Interface substitutions in a nanobody designed against a tail assembly chaperone

The target was a tail assembly chaperone from unclassified Caudoviricetes: MTTIKLSVTENEKHFDLEVASGETVELKVVEFTVADIIKVVELQEPLFNGASSKKMTALEVNKLMCSRIVCAVKRRDNNEHFWQIDDIEDFDFDEFPANLLKAIATMVDEVNPVVNDIEGEKKSS

The starting nanobody, numbered sequentially like the target, was: QLQLVESGGGLVQAGGSMRLSCAASRNVYSLVMGWHRQAPGKQRELVAKINKERPKYADSVKGRFTISRDNTKNTVYLQMNSLKVEDTAVYYCAARNVPYSETYWGQGTQVTVSS

Structure prediction before any mutation:
Amino acid sequence: MTTIKLSVTENEKHFDLEVASGETVELKVVEFTVADIIKVVELQEPLFNGASSKKMTALEVNKLMCSRIVCAVKRRDNNEHFWQIDDIEDFDFDEFPANLLKAIATMVDEVNPVVNDIEGEKKSS
Amino acid sequence: QLQLVESGGGLVQAGGSMRLSCAASRNVYSLVMGWHRQAPGKQRELVAKINKERPKYADSVKGRFTISRDNTKNTVYLQMNSLKVEDTAVYYCAARNVPYSETYWGQGTQVTVSS
């Protein structure tokens, strides 16, 4: 009888963030737990207004990205999520450097790849 | 450093009105401003917040409370109407710099609603 072994591999990326006070916070990007995935869906749901799919504005696409960021990023010192957000509209891009946001989003996607790509679709690199 | 100072609390009869003010020591337009409250024996809860021009309210206060801001005075207001005994709490002003996960709190002001 063949035994199936489920292996869980921790895949983390570390980064530091200088907050507005000048303090540096040590952060990490982690693999989503099931609870994290549920939270991502909860944060994203208002953007769809009940629709399963729709054409999204650039702002709405950024909010989808940010919902994944807030759920994947934890403090290294206590393993708690860095952002405590129940409303993705509170994540205001106006004061956040675009290159930093993109770098964090890239790390999140590397640790948590989107696995539902359409078959035959080619990746850009 | 940001300092927040609440004022306007006190004693009011049920059905009455009260207006709280929160004066900030500097411009706070880019921050999510809000009011939280904590009744004895309960956890602190969000009452209302305002992100730029978009207010949001806890269900328990919708239609009775209004949050507003005057950016020329760096001040945020909470107009509380149709007050109920269960609105009795210490009310705290909060300013959140959400992308950096920073929250600044005032010292609180007591609101007591008598029956």

All structures and binding outcomes described here were computed predictions, not measurements.

The first mutant was R96Y+V98H, in the binder's CDR3. R96 had formed a salt bridge with target D90 and a hydrogen bond to the Q84 backbone, while V98 lay against target I85, D90 and F91. Predicted affinity was essentially unchanged, and the starting sequence remained the working design. H98 kept valine's packing and its backbone hydrogen bond to target W83, whereas Y96 found no lasting partner, suggesting that the arginine was dispensable here.

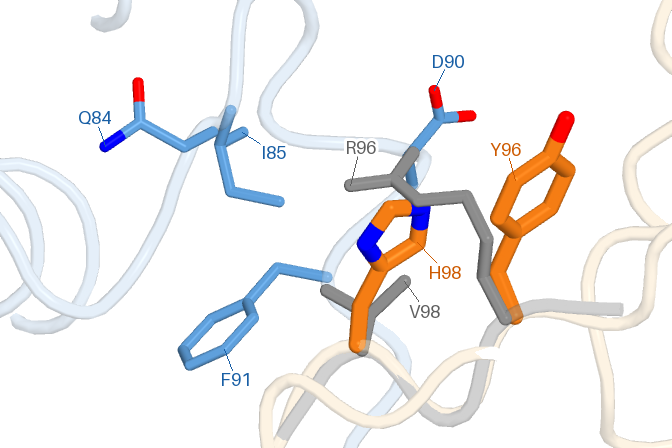
R96Y+V98H, with old side chains in gray, new ones in orange, and target Q84, I85, D90 and F91 in blue. Only one of the repeated predictions is pictured each time, with dashes for its possible hydrogen bonds; the discussion ignores those that don't recur across predictions.

N51T+S101T replaced residues that had hydrogen-bonded to the target backbone at E89 and F82, respectively. The calculation showed no clear preference, and neither substitution was kept. T51 bonded to target D90 instead, and T101 still touched target F82 but lost its hydrogen bond. Both sites appeared to accept another small polar residue.

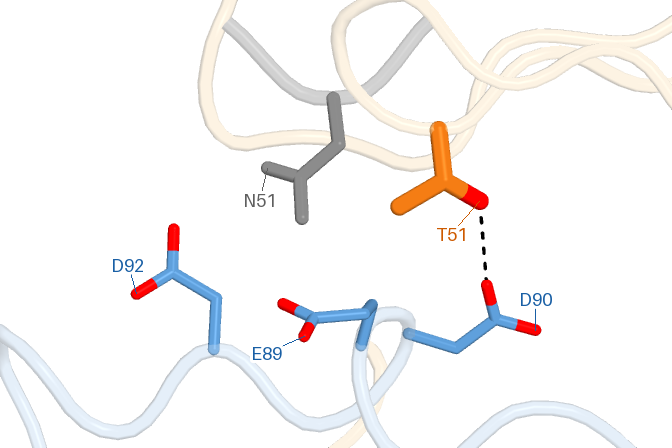
N51T beside target E89, D90 and D92.

In K49H+Y100M, the lysine had paired with target D87 and D90, and the tyrosine had covered target L17, E18, V19 and F96. Predicted affinity fell. No reliable binding geometry emerged, so lost charge pairing and lost aromatic packing were only plausible causes.

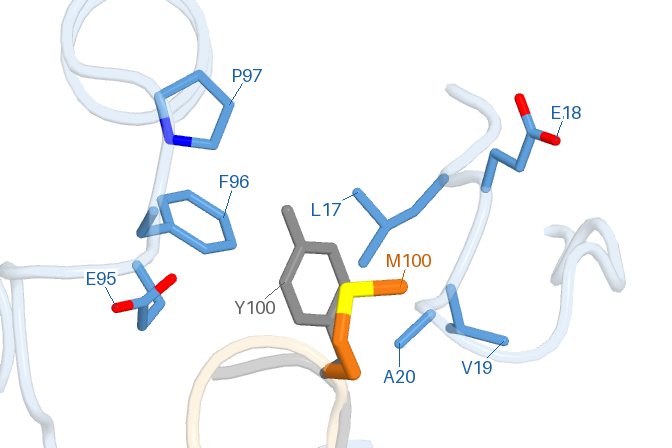
Y100M laid onto the working design's pose, near target L17, E18, V19 and F96.

Y100S+S101I changed the same tyrosine and the serine bonded to target F82. This pair was disfavored by the calculation and could not be placed with confidence. Serine probably covered too little of the hydrophobic patch, and isoleucine had no hydroxyl to offer the target backbone.

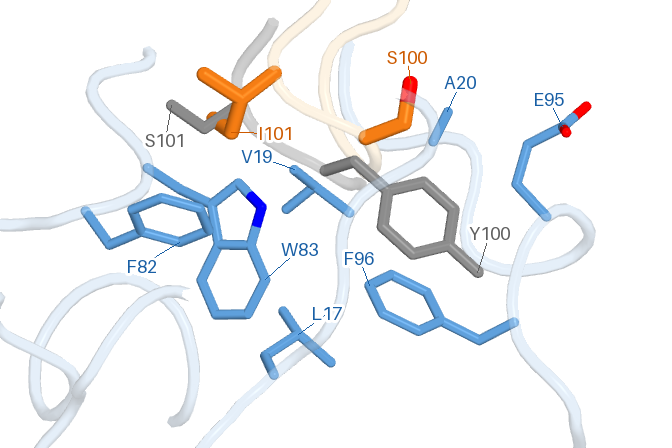
Y100S+S101I with target L17, V19, F82 and F96.

Two valines were exchanged in V32N+V98Y: V32 of CDR1 had touched target D90, and V98 had touched target I85, D90 and F91. Predicted affinity was lower, with no dependable model of the complex. Since histidine had been tolerated at 98, tyrosine may have exceeded the available space, although V32N could equally have been responsible.

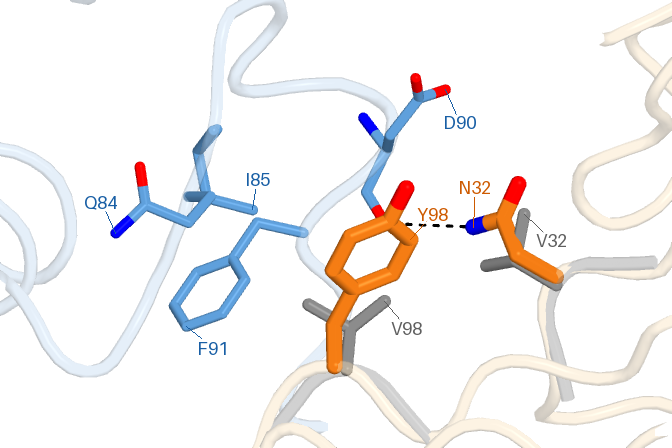
V32N+V98Y near target Q84, I85, D90 and F91.

P99L+S101Y altered a proline resting on target F91 and F96, together with the serine at target F82. The calculation disfavored the mutant and left its orientation uncertain. A large ring at 101 might have obstructed the close approach to the target, or losing proline might have loosened CDR3.

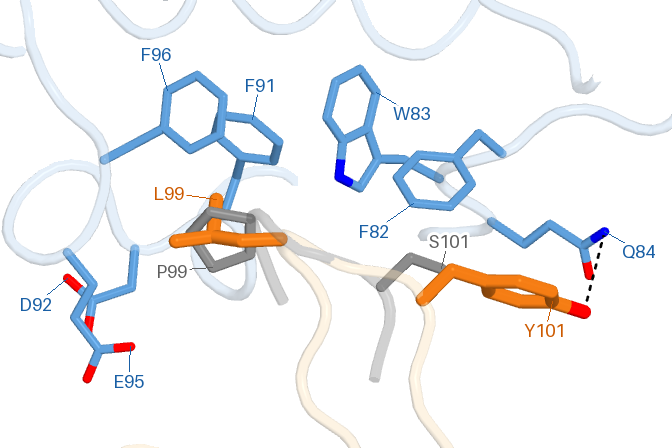
P99L+S101Y with target F82, W83, F91 and F96.

V98Y+E102D replaced the valine beside target F91 and a glutamate that had lain against target V19 and A20, hydrogen-bonding to A20 and S21. Predicted affinity fell, and the new contacts could not be assigned. The result again cast suspicion on tyrosine at 98, though the shorter aspartate may also have failed to reach glutamate's partners.

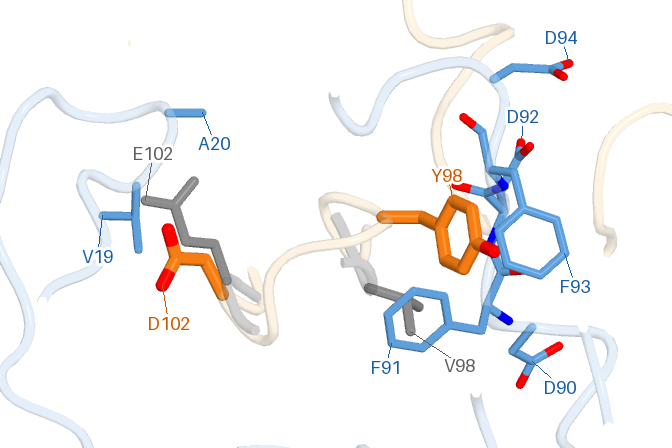
V98Y+E102D superimposed on the working design's pose, with target V19, A20, D90 and F91.

S30N+S101F involved one serine that only grazed target E95 and another bonded to target F82. The mutant had lower predicted affinity and no well-defined placement. Because S30 made so little contact, bulk at 101 seemed the likelier cause, consistent with the isoleucine and tyrosine mutants.

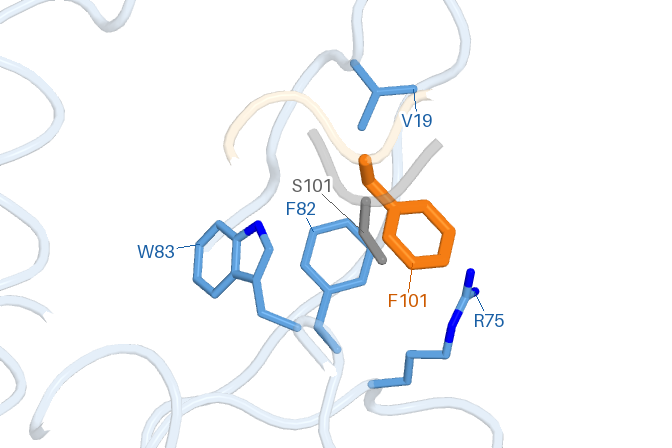
S101F among target V19, R75, F82 and W83.

In CDR2, N51R+K52T changed the asparagine bonded to the backbone of target E89 and the lysine bridging target D92 and D94. The combination was disfavored by the calculation, which gave no trustworthy complex. Net charge was preserved, so the position of the positive charge, or arginine's size, may have mattered.

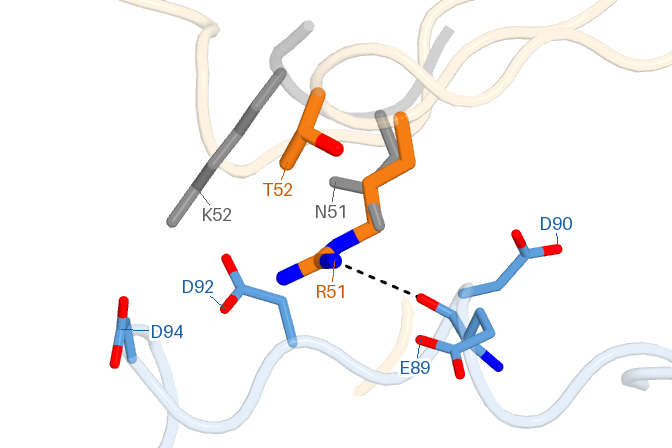
N51R+K52T beside target E89, D90, D92 and D94.

Y100Q+S101L exchanged the CDR3 tyrosine lying on target L17, E18, V19 and F96, along with the adjacent serine at target F82. Predicted affinity declined, and the model was too uncertain to show new contacts. Polar glutamine was probably a poor stand-in for the aromatic ring, while leucine again placed bulk where only small residues had been tolerated.

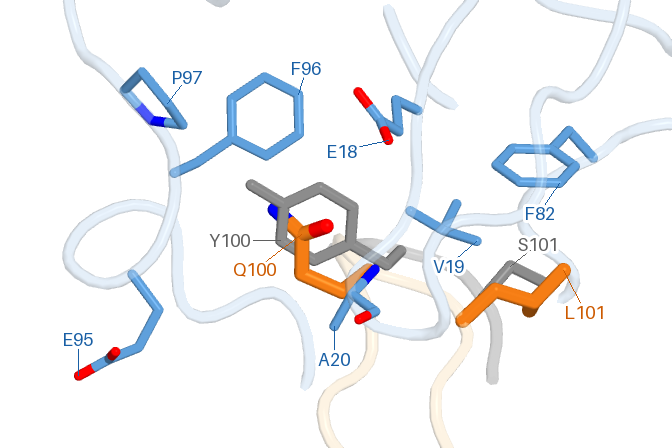
Y100Q+S101L with target E18, V19, F82 and F96.

In V98W+E102V, the valine had rested on target I85, D90 and F91, and the glutamate had hydrogen-bonded to target A20 and S21. The calculation disfavored this mutant without settling on how it would bind. Tryptophan, like tyrosine, may have been too large at 98, and a valine side chain at 102 could form no hydrogen bonds.

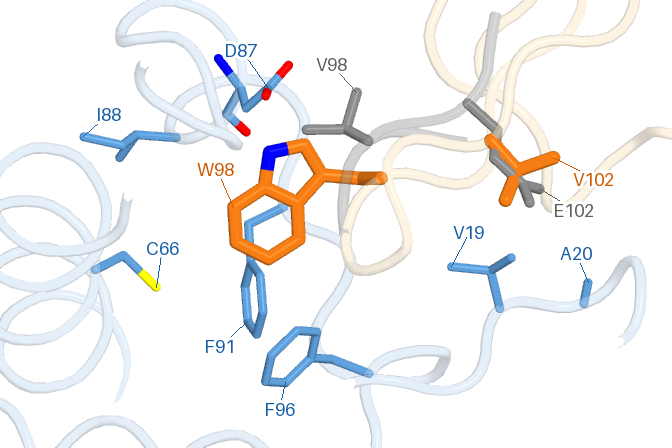
V98W+E102V near target V19, A20, D87, I88 and F91.

K52R+Y100S altered the lysine bridging target D92 and D94 and the tyrosine over target L17 and V19. Predicted affinity dropped, and the binding mode was unresolved. As arginine retained the charge, removal of the aromatic ring was the simpler explanation, though it was not tested alone.

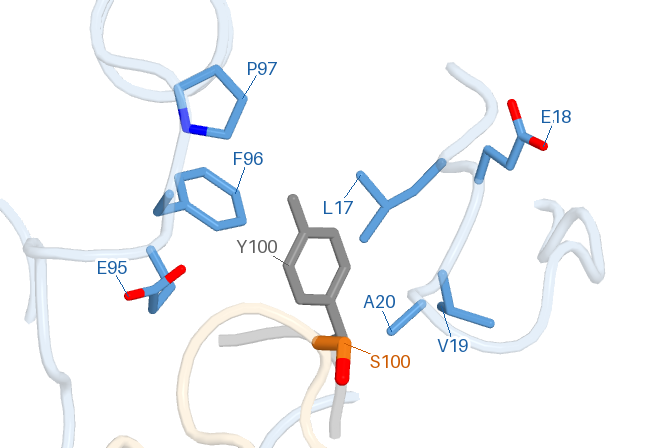
Y100S laid onto the working design's pose, near target L17, E18, V19 and F96.

In Y29H+K56R, the CDR1 tyrosine had lacked any persistent target contact, and the CDR2 lysine had paired with target D87. Predicted affinity rose sharply, and this mutant became the working design. H29 also made no lasting contact, but R56 formed a salt bridge with target D86. Binder K49 traded its pairing with target D87 for a hydrogen bond to the D86 backbone, and binder N51 moved from target E89 to D90. Arginine's longer reach may have settled CDR2 more favorably along this acidic helix, although an indirect effect of H29 could not be excluded.

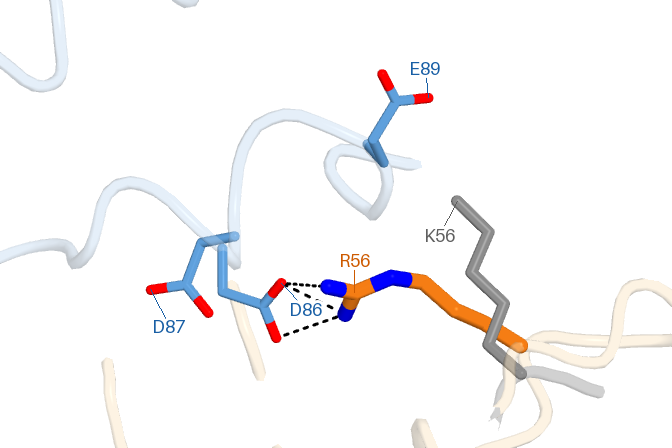
K56R with target D86, D87 and E89.

R56G+Y100H replaced the arginine paired with target D86 and the tyrosine, which now rested on target L17, V19 and A20. Predicted affinity was far lower, and no credible pose was found. Glycine could not form the salt bridge, and the smaller, more polar histidine probably suited the hydrophobic patch poorly.

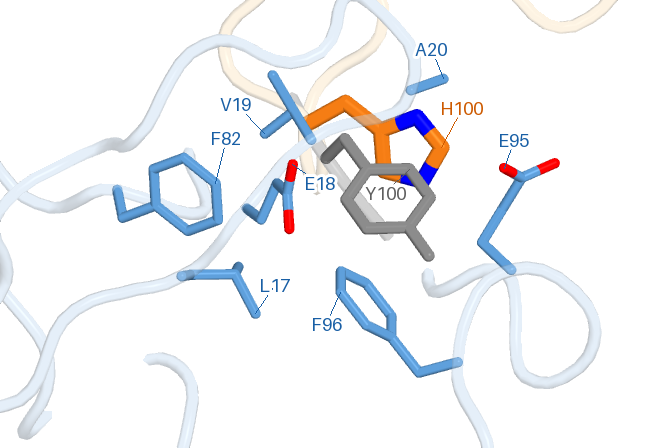
Y100H near target L17, V19, A20 and F96.

K52R+P99Y changed a lysine that by then only brushed target D92, and the proline that touched target F96 and bonded through its backbone to W83. The calculation strongly disfavored it. R52 paired with target D92, and Y99 contacted target F82, W83, E95 and F96, but the binder shifted. The backbone bond from 99 to target W83 disappeared, as did the salt bridge from binder R96 to target D87. The large ring may have gained its contacts by displacing more useful ones.

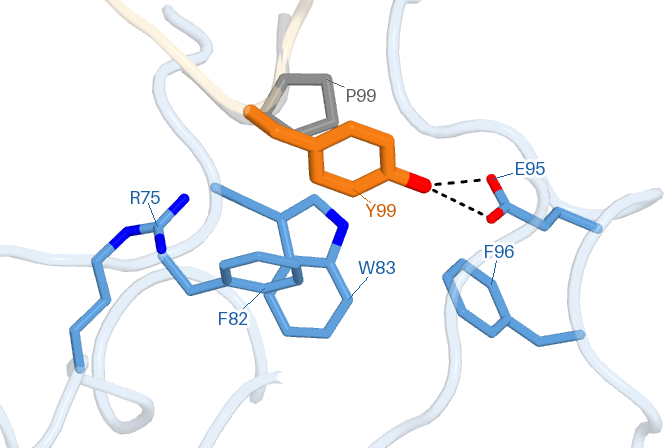
P99Y with target F82, W83, E95 and F96, the old binder laid onto the new pose.

V32G+Y100E substituted the valine against target D90 and the tyrosine on target L17, V19 and A20. Predicted affinity fell steeply, leaving no reliable structure to inspect. Glutamate was probably ill suited to a nonpolar patch on an acidic surface, and glycine offered no side chain for packing.

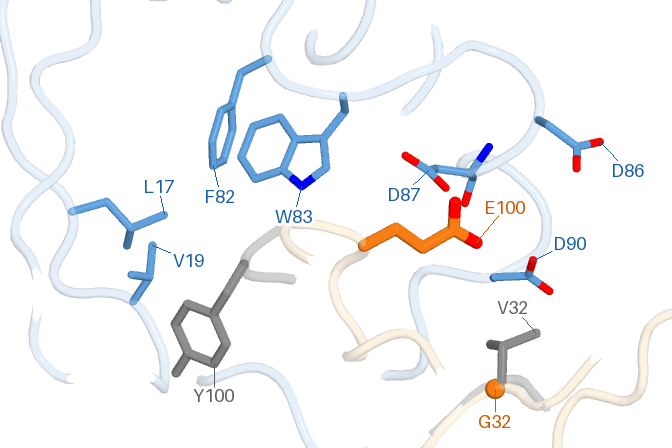
V32G+Y100E overlaid on the working design's pose, with target L17, V19, D87 and D90.

R96K+P99L replaced the arginine paired with target D87 and the proline on target F96. Predicted affinity held about level, and the working design was retained. K96 preserved the salt bridge, while L99 kept the backbone bond to target W83 and reached target F96, P97 and L100. Proline thus seemed unnecessary, pointing to S101Y as the likelier liability in P99L+S101Y.

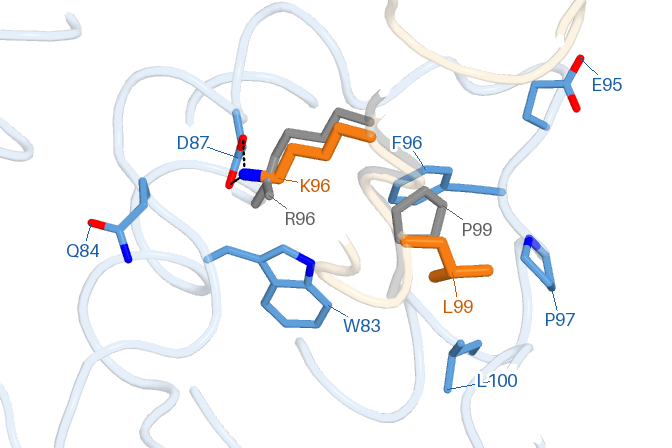
R96K+P99L among target W83, D87, F96, P97 and L100.

In V32H+R96K, the original residues had contacted target D90 and D87, respectively. The result was a lower predicted affinity. H32 added a hydrogen bond to the backbone of target D90, but K96 merely skimmed target Q84, and binder V98 lost its packing against target D87 and D90. Since R96K had been tolerated alongside P99L, the larger residue at 32 probably disturbed its neighbors, despite new salt bridges from binder R54 and R56.

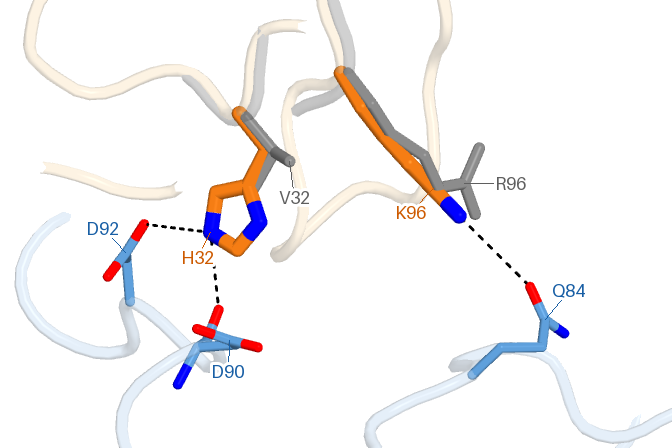
V32H+R96K with target Q84, D90 and D92, the old binder laid onto the new pose.

V28T+P99I changed a valine with no stable target contact and the proline at target W83 and F96. Predicted affinity was higher, and both substitutions were kept. I99 retained the backbone bond to target W83 and packed against E95 as well as F96, while binder E102 gained packing on target S21. T28 remained without a steady partner. The branched isoleucine may have filled the site without displacing the loop, although its effect was not separated from that of V28T.

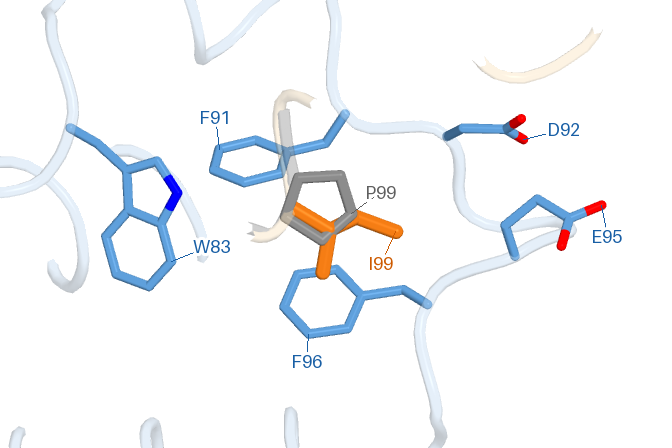
P99I beside target W83, F91, E95 and F96.

The best design overall carried V28T+Y29H+K56R+P99I. Its predicted affinity was far higher than that of the starting nanobody, and its interface was modelled with moderate confidence. Its sequence was: QLQLVESGGGLVQAGGSMRLSCAASRNTHSLVMGWHRQAPGKQRELVAKINKERPRYADSVKGRFTISRDNTKNTVYLQMNSLKVEDTAVYYCAARNVIYSETYWGQGTQVTVSS

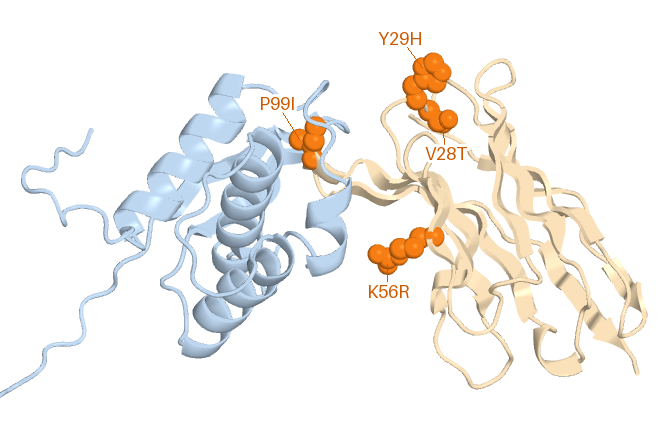
The final complex, with the target in pale blue, the binder in pale orange and the substituted side chains as orange spheres.

Taken together, the predictions favored a binder that met the target's acidic stretch with well-placed positive charges: K49 at target D90, K52 at target D92 and D94, and R56 at target D86. R96, paired with target D87, appeared more replaceable. Beside target D90, they favored compact residues, with valine at binder position 32 and asparagine or threonine at 51.

In CDR3, the predictions favored backbone hydrogen bonds from 98 and 99 to target W83, supported by a modest side chain at 98 and an aliphatic one at 99. They also favored tyrosine at 100 over target L17, V19 and A20, a small hydroxyl-bearing residue at 101 against target F82, and glutamate at 102 reaching target A20 and S21. Because substitutions always came in pairs, these individual preferences remained inferences. The changes to avoid, by the same calculations, were large aromatics at 98, 99 or 101, bulky aliphatics at 101, removal of positive charge at 49, 52 or 56, and replacement of V32, Y100 or E102.